Engineer: The target is the addiction module toxin RelE from Bacteroides: MVREAVKFQFSDDFKVAFKRLLKKYRTLKQDLLKVMDEIQESPSEVGVPLFATVRKMRMAISAKGRGKSGSARLILSLYQQEGIVFFLFIYDKNEMENVSDEFIKEILKDMEDAEN

The starting nanobody, numbered sequentially along its chain, is: EVQLVESGGGVVQPGGSLRLSCAASGFTFDDEKMYWYRQAAGIERELIASILFFSAFYYVKSVKGRFTISRDNSENTMYLQMNSLRAEDTGLYYCAKDTQKHHRRANSRGGPKQYWGQGTLVTVSS

Backbone model:
Amino acid sequence: MVREAVKFQFSDDFKVAFKRLLKKYRTLKQDLLKVMDEIQESPSEVGVPLFATVRKMRMAISAKGRGKSGSARLILSLYQQEGIVFFLFIYDKNEMENVSDEFIKEILKDMEDAEN
Amino acid sequence: EVQLVESGGGVVQPGGSLRLSCAASGFTFDDEKMYWYRQAAGIERELIASILFFSAFYYVKSVKGRFTISRDNSENTMYLQMNSLRAEDTGLYYCAKDTQKHHRRANSRGGPKQYWGQGTLVTVSS
Repeated sequence: MVREAVKFQFSDDFKVAFKRLLKKYRTLKQDLLKVMDEIQESPSEVGVPLFATVRKMRMAISAKGRGKSGSARLILSLYQQEGIVFFLFIYDKNEMENVSDEFIKEILKDMEDAEN
Repeated sequence: EVQLVESGGGVVQPGGSLRLSCAASGFTFDDEKMYWYRQAAGIERELIASILFFSAFYYVKSVKGRFTISRDNSENTMYLQMNSLRAEDTGLYYCAKDTQKHHRRANSRGGPKQYWGQGTLVTVSS
């Protein structure tokens, strides 16, 4: 019995970046769904830690064919006790080498309620 | 006022099928993120399926391939088609919607509060 099925949340920055990449890569919806399945199988083993609850993981972009050069990077926050995986950002490795911790912290800050 | 009303539950034999409905009112239904949860007796509610922001449907492993979400924007209704039902699918089924579009706080562990319906009972038994 899966008592701790994770709930997926998505930042506005993630949604914007994902929709932009989807225009470029038609398989991106299925690629993301596949990653979500992988996360559900092993939520505690998601990606590599960056800081605090933030982790980075790879996502294959099927439209690019096989290989590591055809991958995107996912930035997410994992809240294991609550069973929440929060997708913070996505980027194409060919377009961007990395993202700064400050950029990620600003995404986290912008996700607070309307008072901010 | 947001209202969610589930219907379509009932008693069915293992291997049978049911279609649940979630009638929604009090908000703009189109493109809304929506969820299906279920609760067996003595257990916390568990997420089983959701509608995602890019118009895709996500299913947890225990129901994937057997359950199908659909949405009729003209009827303000979300559906859950449940096939190949098993005894462990027995429970109270709820649809849900987040109260806010964004996560309430970046570090919130519970995520946004949700509106819930009253639930519809599904019993799978011979």

Analyst: All structures and binding outcomes here are computed predictions, not measurements.

Engineer: Is the F53L, Y58R, N107T mutant predicted to be the better binder?

Analyst: No, predicted far worse. Binder F53 originally lies against target F10, F14, K15, F18 and K19, and binder Y58 against target F8, M36 and Q40, while N107 has no stable partner. The mutant cannot be placed reliably. Lost aromatic packing is plausible, but no single substitution can be blamed.

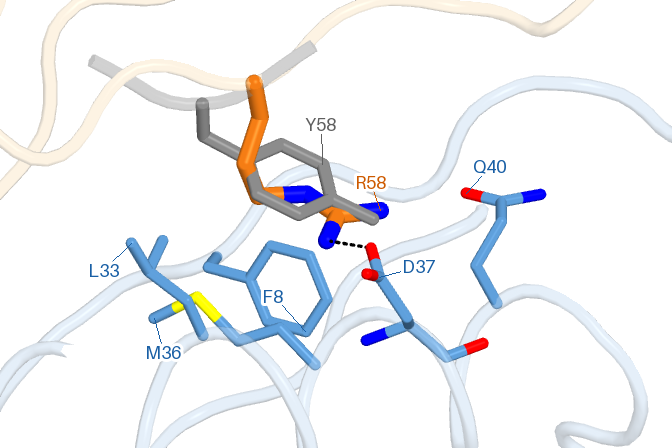
Y58R by target F8, M36 and Q40, with the old side chain gray, the new orange and target residues blue. Each close-up shows one of several predicted models, with close polar atoms joined by dashes; the description keeps to bonds found in a majority of the models.

Engineer: If we introduced L52V, G111L and P112S, should we expect improvement?

Analyst: No, expect a steep decline, with no dependable binding arrangement. Binder L52 meets target F10 and M36, whereas G111 and P112 only graze the target. Valine may be too short, or replacing glycine and proline may reshape CDR3.

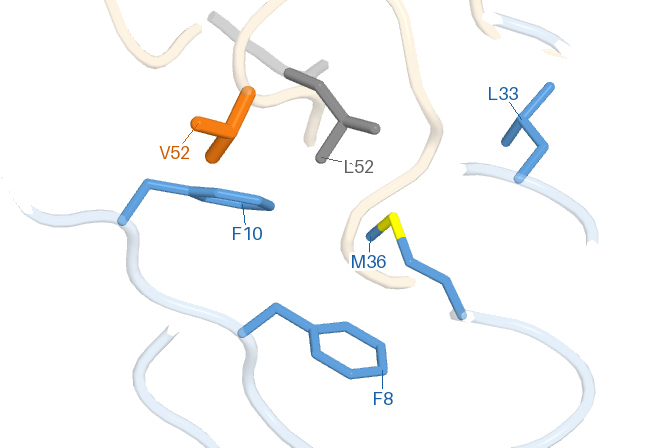
L52V by target F8, F10, L33 and M36.

Engineer: Suppose F54P were present. Would the binder be poorer?

Analyst: Yes, far poorer in the prediction, which finds no convincing fit. Binder F54 touches target F18, K29 and L32, and its backbone hydrogen-bonds to K29. Proline removes the aromatic ring and constrains the backbone, probably disturbing both interactions.

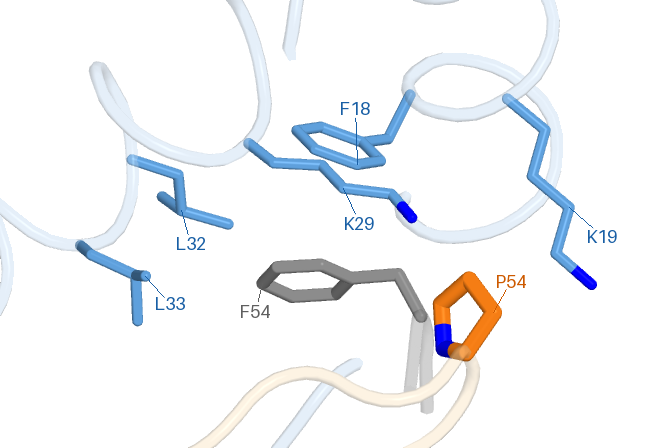
F54P laid onto the earlier pose, by target F18, K29 and L32.

Engineer: Is H102R predicted to bind better?

Analyst: No, predicted comparable. This CDR3 position trades contact with target D12 for target A114, apparently an even exchange. The starting design remains the template.

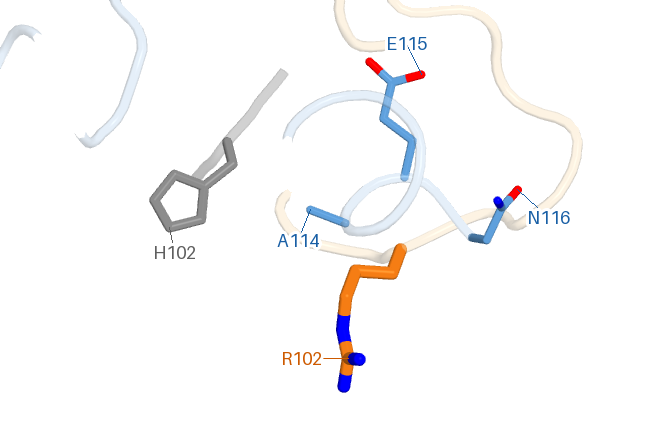
H102R by target A114, E115 and N116, with the old binder laid onto the new pose.

Engineer: With A56I, R105G and A106W, should we expect improvement?

Analyst: Yes, improvement is expected, and this mutant becomes the template. Binder A56 touches only target L33, while isoleucine also reaches F18 and K29. Binder R105 and A106 scarcely engage, but W106 rests on target F86, and the backbones of G105 and W106 hydrogen-bond to those of target D110 and M111, respectively.

The binder also shifts: its H103 gains a hydrogen bond to target D12, and its F54 trades packing on target K29 and L32 for K19. Added hydrophobic contact and backbone pairing probably help, though the credit cannot be divided.

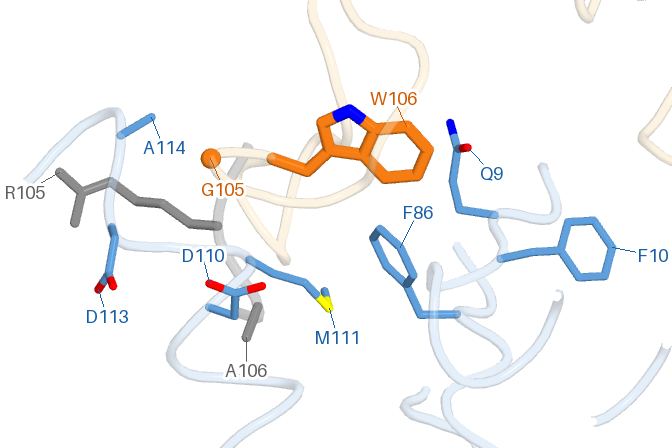
A106W and R105G by target F86, D110 and M111, with the old binder laid onto the new pose.

Engineer: Suppose Q100Y were added. Would binding suffer?

Analyst: Yes, it is predicted to. Binder Q100 has no lasting contact. Tyrosine reaches target N116, but binder H103 loses its packing against target D12, which may matter more than touching the chain's end.

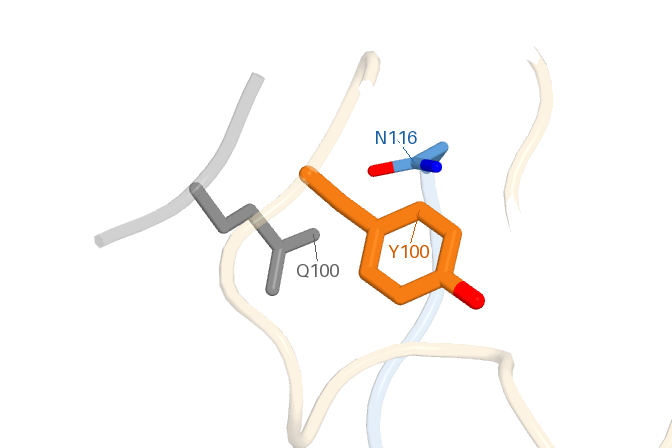
Q100Y by target N116.

Engineer: Is H102R predicted to be better on this template?

Analyst: No, predicted worse. Binder H102 and H103 now both hydrogen-bond to target D12. Arginine again goes to target A114, and both positions lose D12, although binder R104 and G105 gain bonds to target E115. The same substitution seems to cost more once there is a network to break.

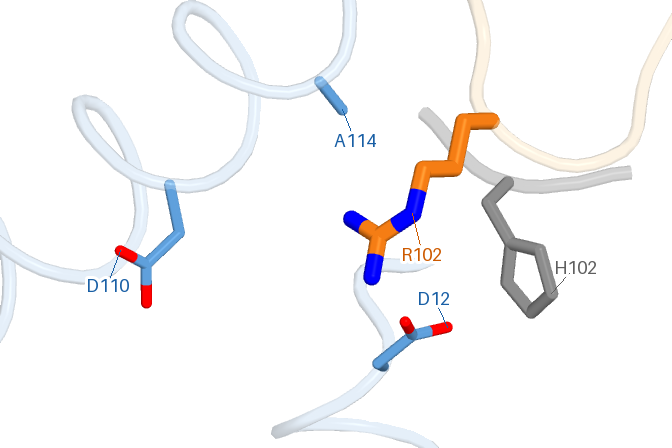
H102R by target D12, D110 and A114, with the old binder laid onto the new pose.

Engineer: If we introduced I56Y, Y58M and Q114W, should the binder improve?

Analyst: No, expect a large decline, with no trustworthy placement. Binder I56 and Y58 together cover target F8, F18, K29, L33 and M36, and Y58 hydrogen-bonds to target Q40. Binder Q114 only brushes target K7. Tyrosine may crowd position 56, and methionine lacks Y58's hydroxyl, but the effects are inseparable.

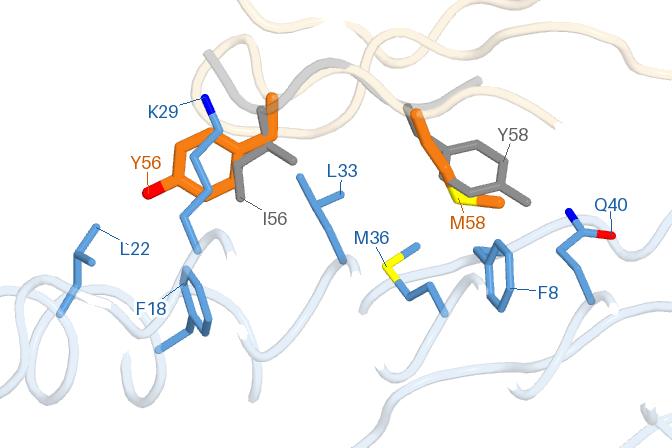
Y58M and I56Y by target F8, F18, L33, M36 and Q40.

Engineer: Suppose F53W, R109Q and G111A were present. Would this be a poorer binder?

Analyst: Yes, a poorer one is predicted. Tryptophan keeps phenylalanine's contacts and adds target K19, and position 111 stays marginal. Glutamine loses R109's packing on target Y79 and salt bridge to E82. Binder H103 also loses its hydrogen bond to target D12. The missing charge is a suspect, though this mutant does not isolate it.

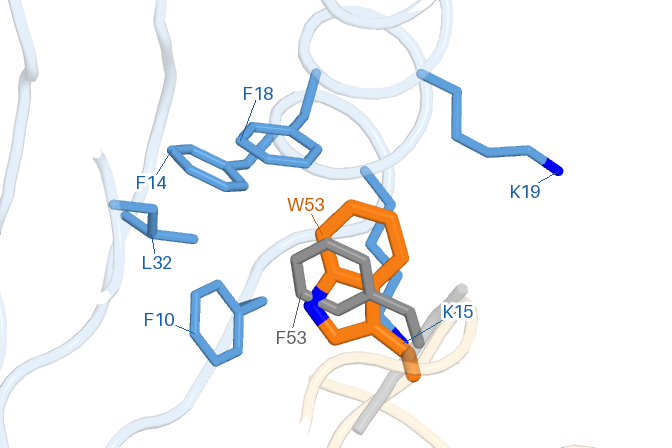
F53W by target F10, F14, K15, F18 and K19.

Engineer: Is F53Y alone predicted to be better?

Analyst: No, predicted far worse, with no credible docking. Binder F53 sits among target F10, F14, K15 and F18. Tyrosine adds only a hydroxyl, so this largely nonpolar pocket probably lacks a suitably placed partner for it.

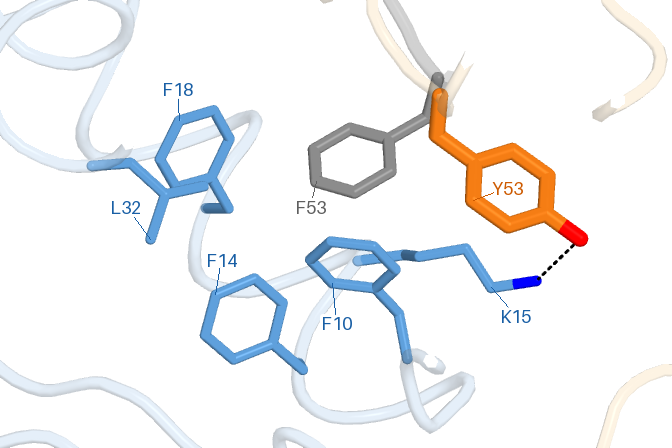
F53Y by target F10, F14, F18 and L32.

Engineer: Should we expect G105I to improve binding?

Analyst: No, expect a decline. Isoleucine reaches target Y79 and F86 but gives up glycine's backbone bond to target D110, and binder H103 loses packing and a hydrogen bond with target D12. A branched residue may resist the loop shape that glycine allows.

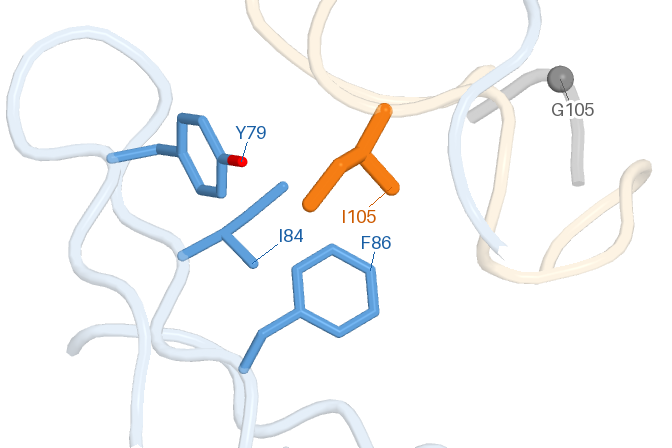
G105I by target Y79, I84 and F86, with the old binder laid onto the new pose.

Engineer: Would K101I make a poorer binder?

Analyst: No, it is predicted to be about as good, and the template stays. Either residue bonds to target K15 through its backbone, which may explain the tolerance. Binder H103 loses a hydrogen bond to target D12, so that bond alone seems dispensable.

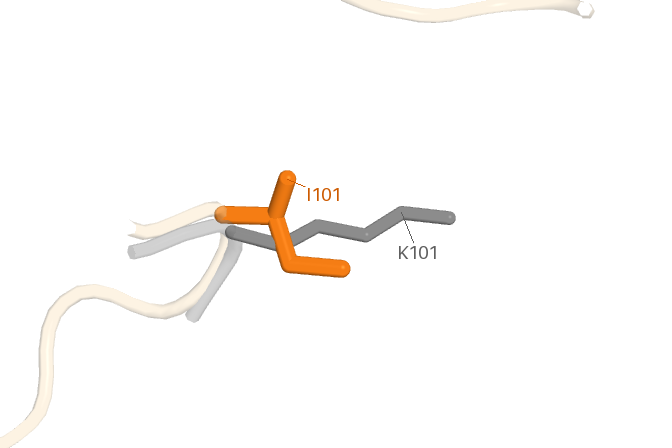
K101I, with no target residue close enough to draw.

Engineer: Is S108P predicted to be the better binder?

Analyst: Yes, predicted better, and it joins the template. Serine touches target Y79, whereas proline lies against target M111, and binder H103 gains contact with target F86. Proline's nonpolar ring suits methionine and may also steady CDR3.

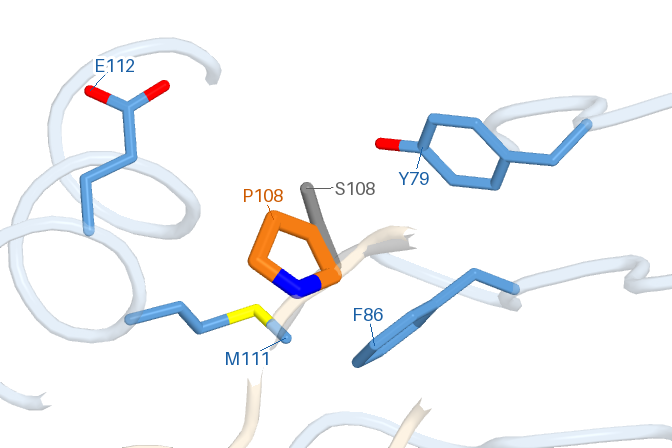
S108P by target Y79, F86 and M111.

Engineer: If we introduced D98L, should we expect a gain?

Analyst: No, expect a sharp decline, with no well-defined complex. Binder D98 only skims target K7 and Q9, so its contacts do not explain the size of the loss. It might support CDR3's shape.

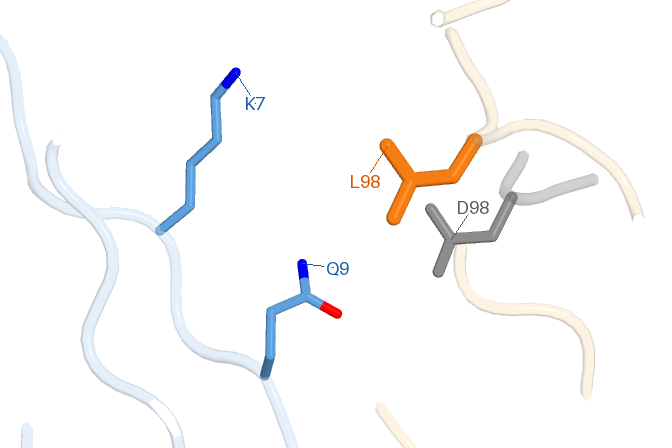
D98L by target K7 and Q9.

Engineer: Suppose R109Q came alone. Would binding be poorer?

Analyst: Yes, predicted poorer. Arginine lies against target Y79 and forms a salt bridge with E82, which neutral glutamine hardly reaches. Binder P108 also loses target M111. This supports a role for the long, positive side chain.

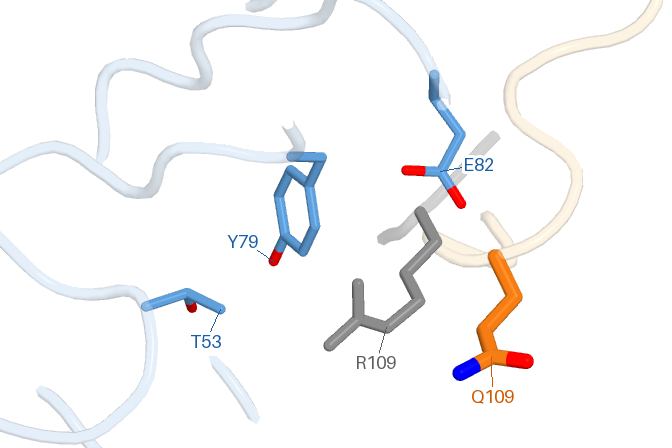
R109Q by target T53, Y79 and E82.

Engineer: Is F53I predicted to be better?

Analyst: No, predicted comparable, so the template keeps F53. Isoleucine retains target F10, F14 and K15 but loses F18 and L32. Binder F54 gains target K15, and binder D98 a salt bridge to target K7, perhaps compensating. An aromatic ring seems optional here.

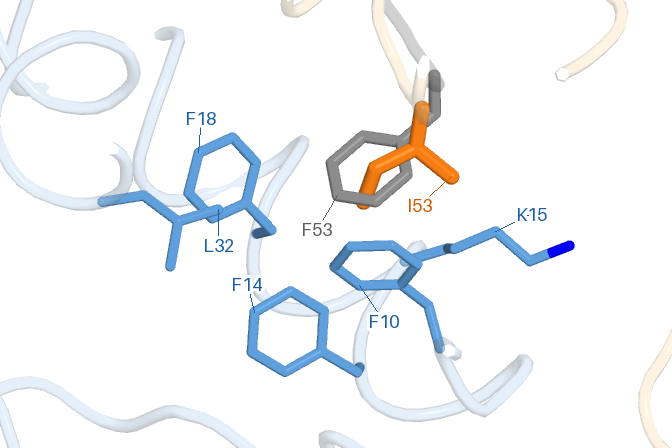
F53I by target F10, F14, K15, F18 and L32.

Engineer: Which design is best overall?

Analyst: The one carrying A56I, R105G, A106W and S108P, predicted to bind far better than the start, with moderate confidence in its interface: EVQLVESGGGVVQPGGSLRLSCAASGFTFDDEKMYWYRQAAGIERELIASILFFSIFYYVKSVKGRFTISRDNSENTMYLQMNSLRAEDTGLYYCAKDTQKHHRGWNPRGGPKQYWGQGTLVTVSS

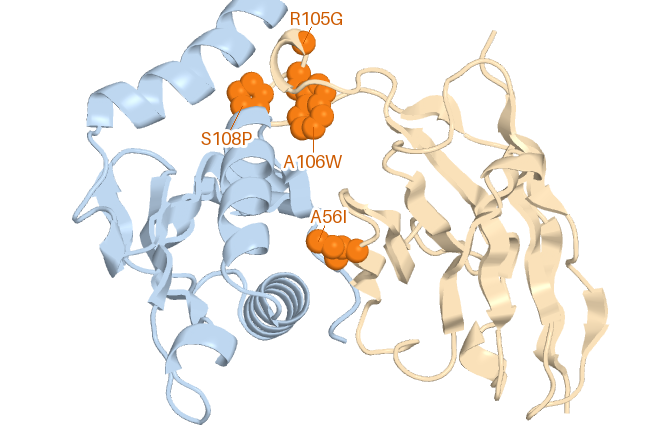
The final complex, with the target pale blue, the binder pale orange and side chains that differ from the start as orange spheres.

Engineer: What does this target want from a binder?

Analyst: The predictions favor a hydrophobic CDR2 over target F10, F14, F18, L33 and M36: binder L52, phenylalanine or isoleucine at 53, F54, I56, and Y58, which also hydrogen-bonds to target Q40. In CDR3, they favor histidines at 102 and 103 beside target D12, glycine at 105, tryptophan at 106 against target F86, proline at 108 against target M111, and arginine at 109 opposite target E82. Support for binder L52, I56, Y58 and W106 comes only from combined substitutions.

They disfavor tyrosine at binder position 53, proline at 54, leucine at 98, glutamine at 109, and CDR3 substitutions that gain new contacts at the expense of packing on target D12.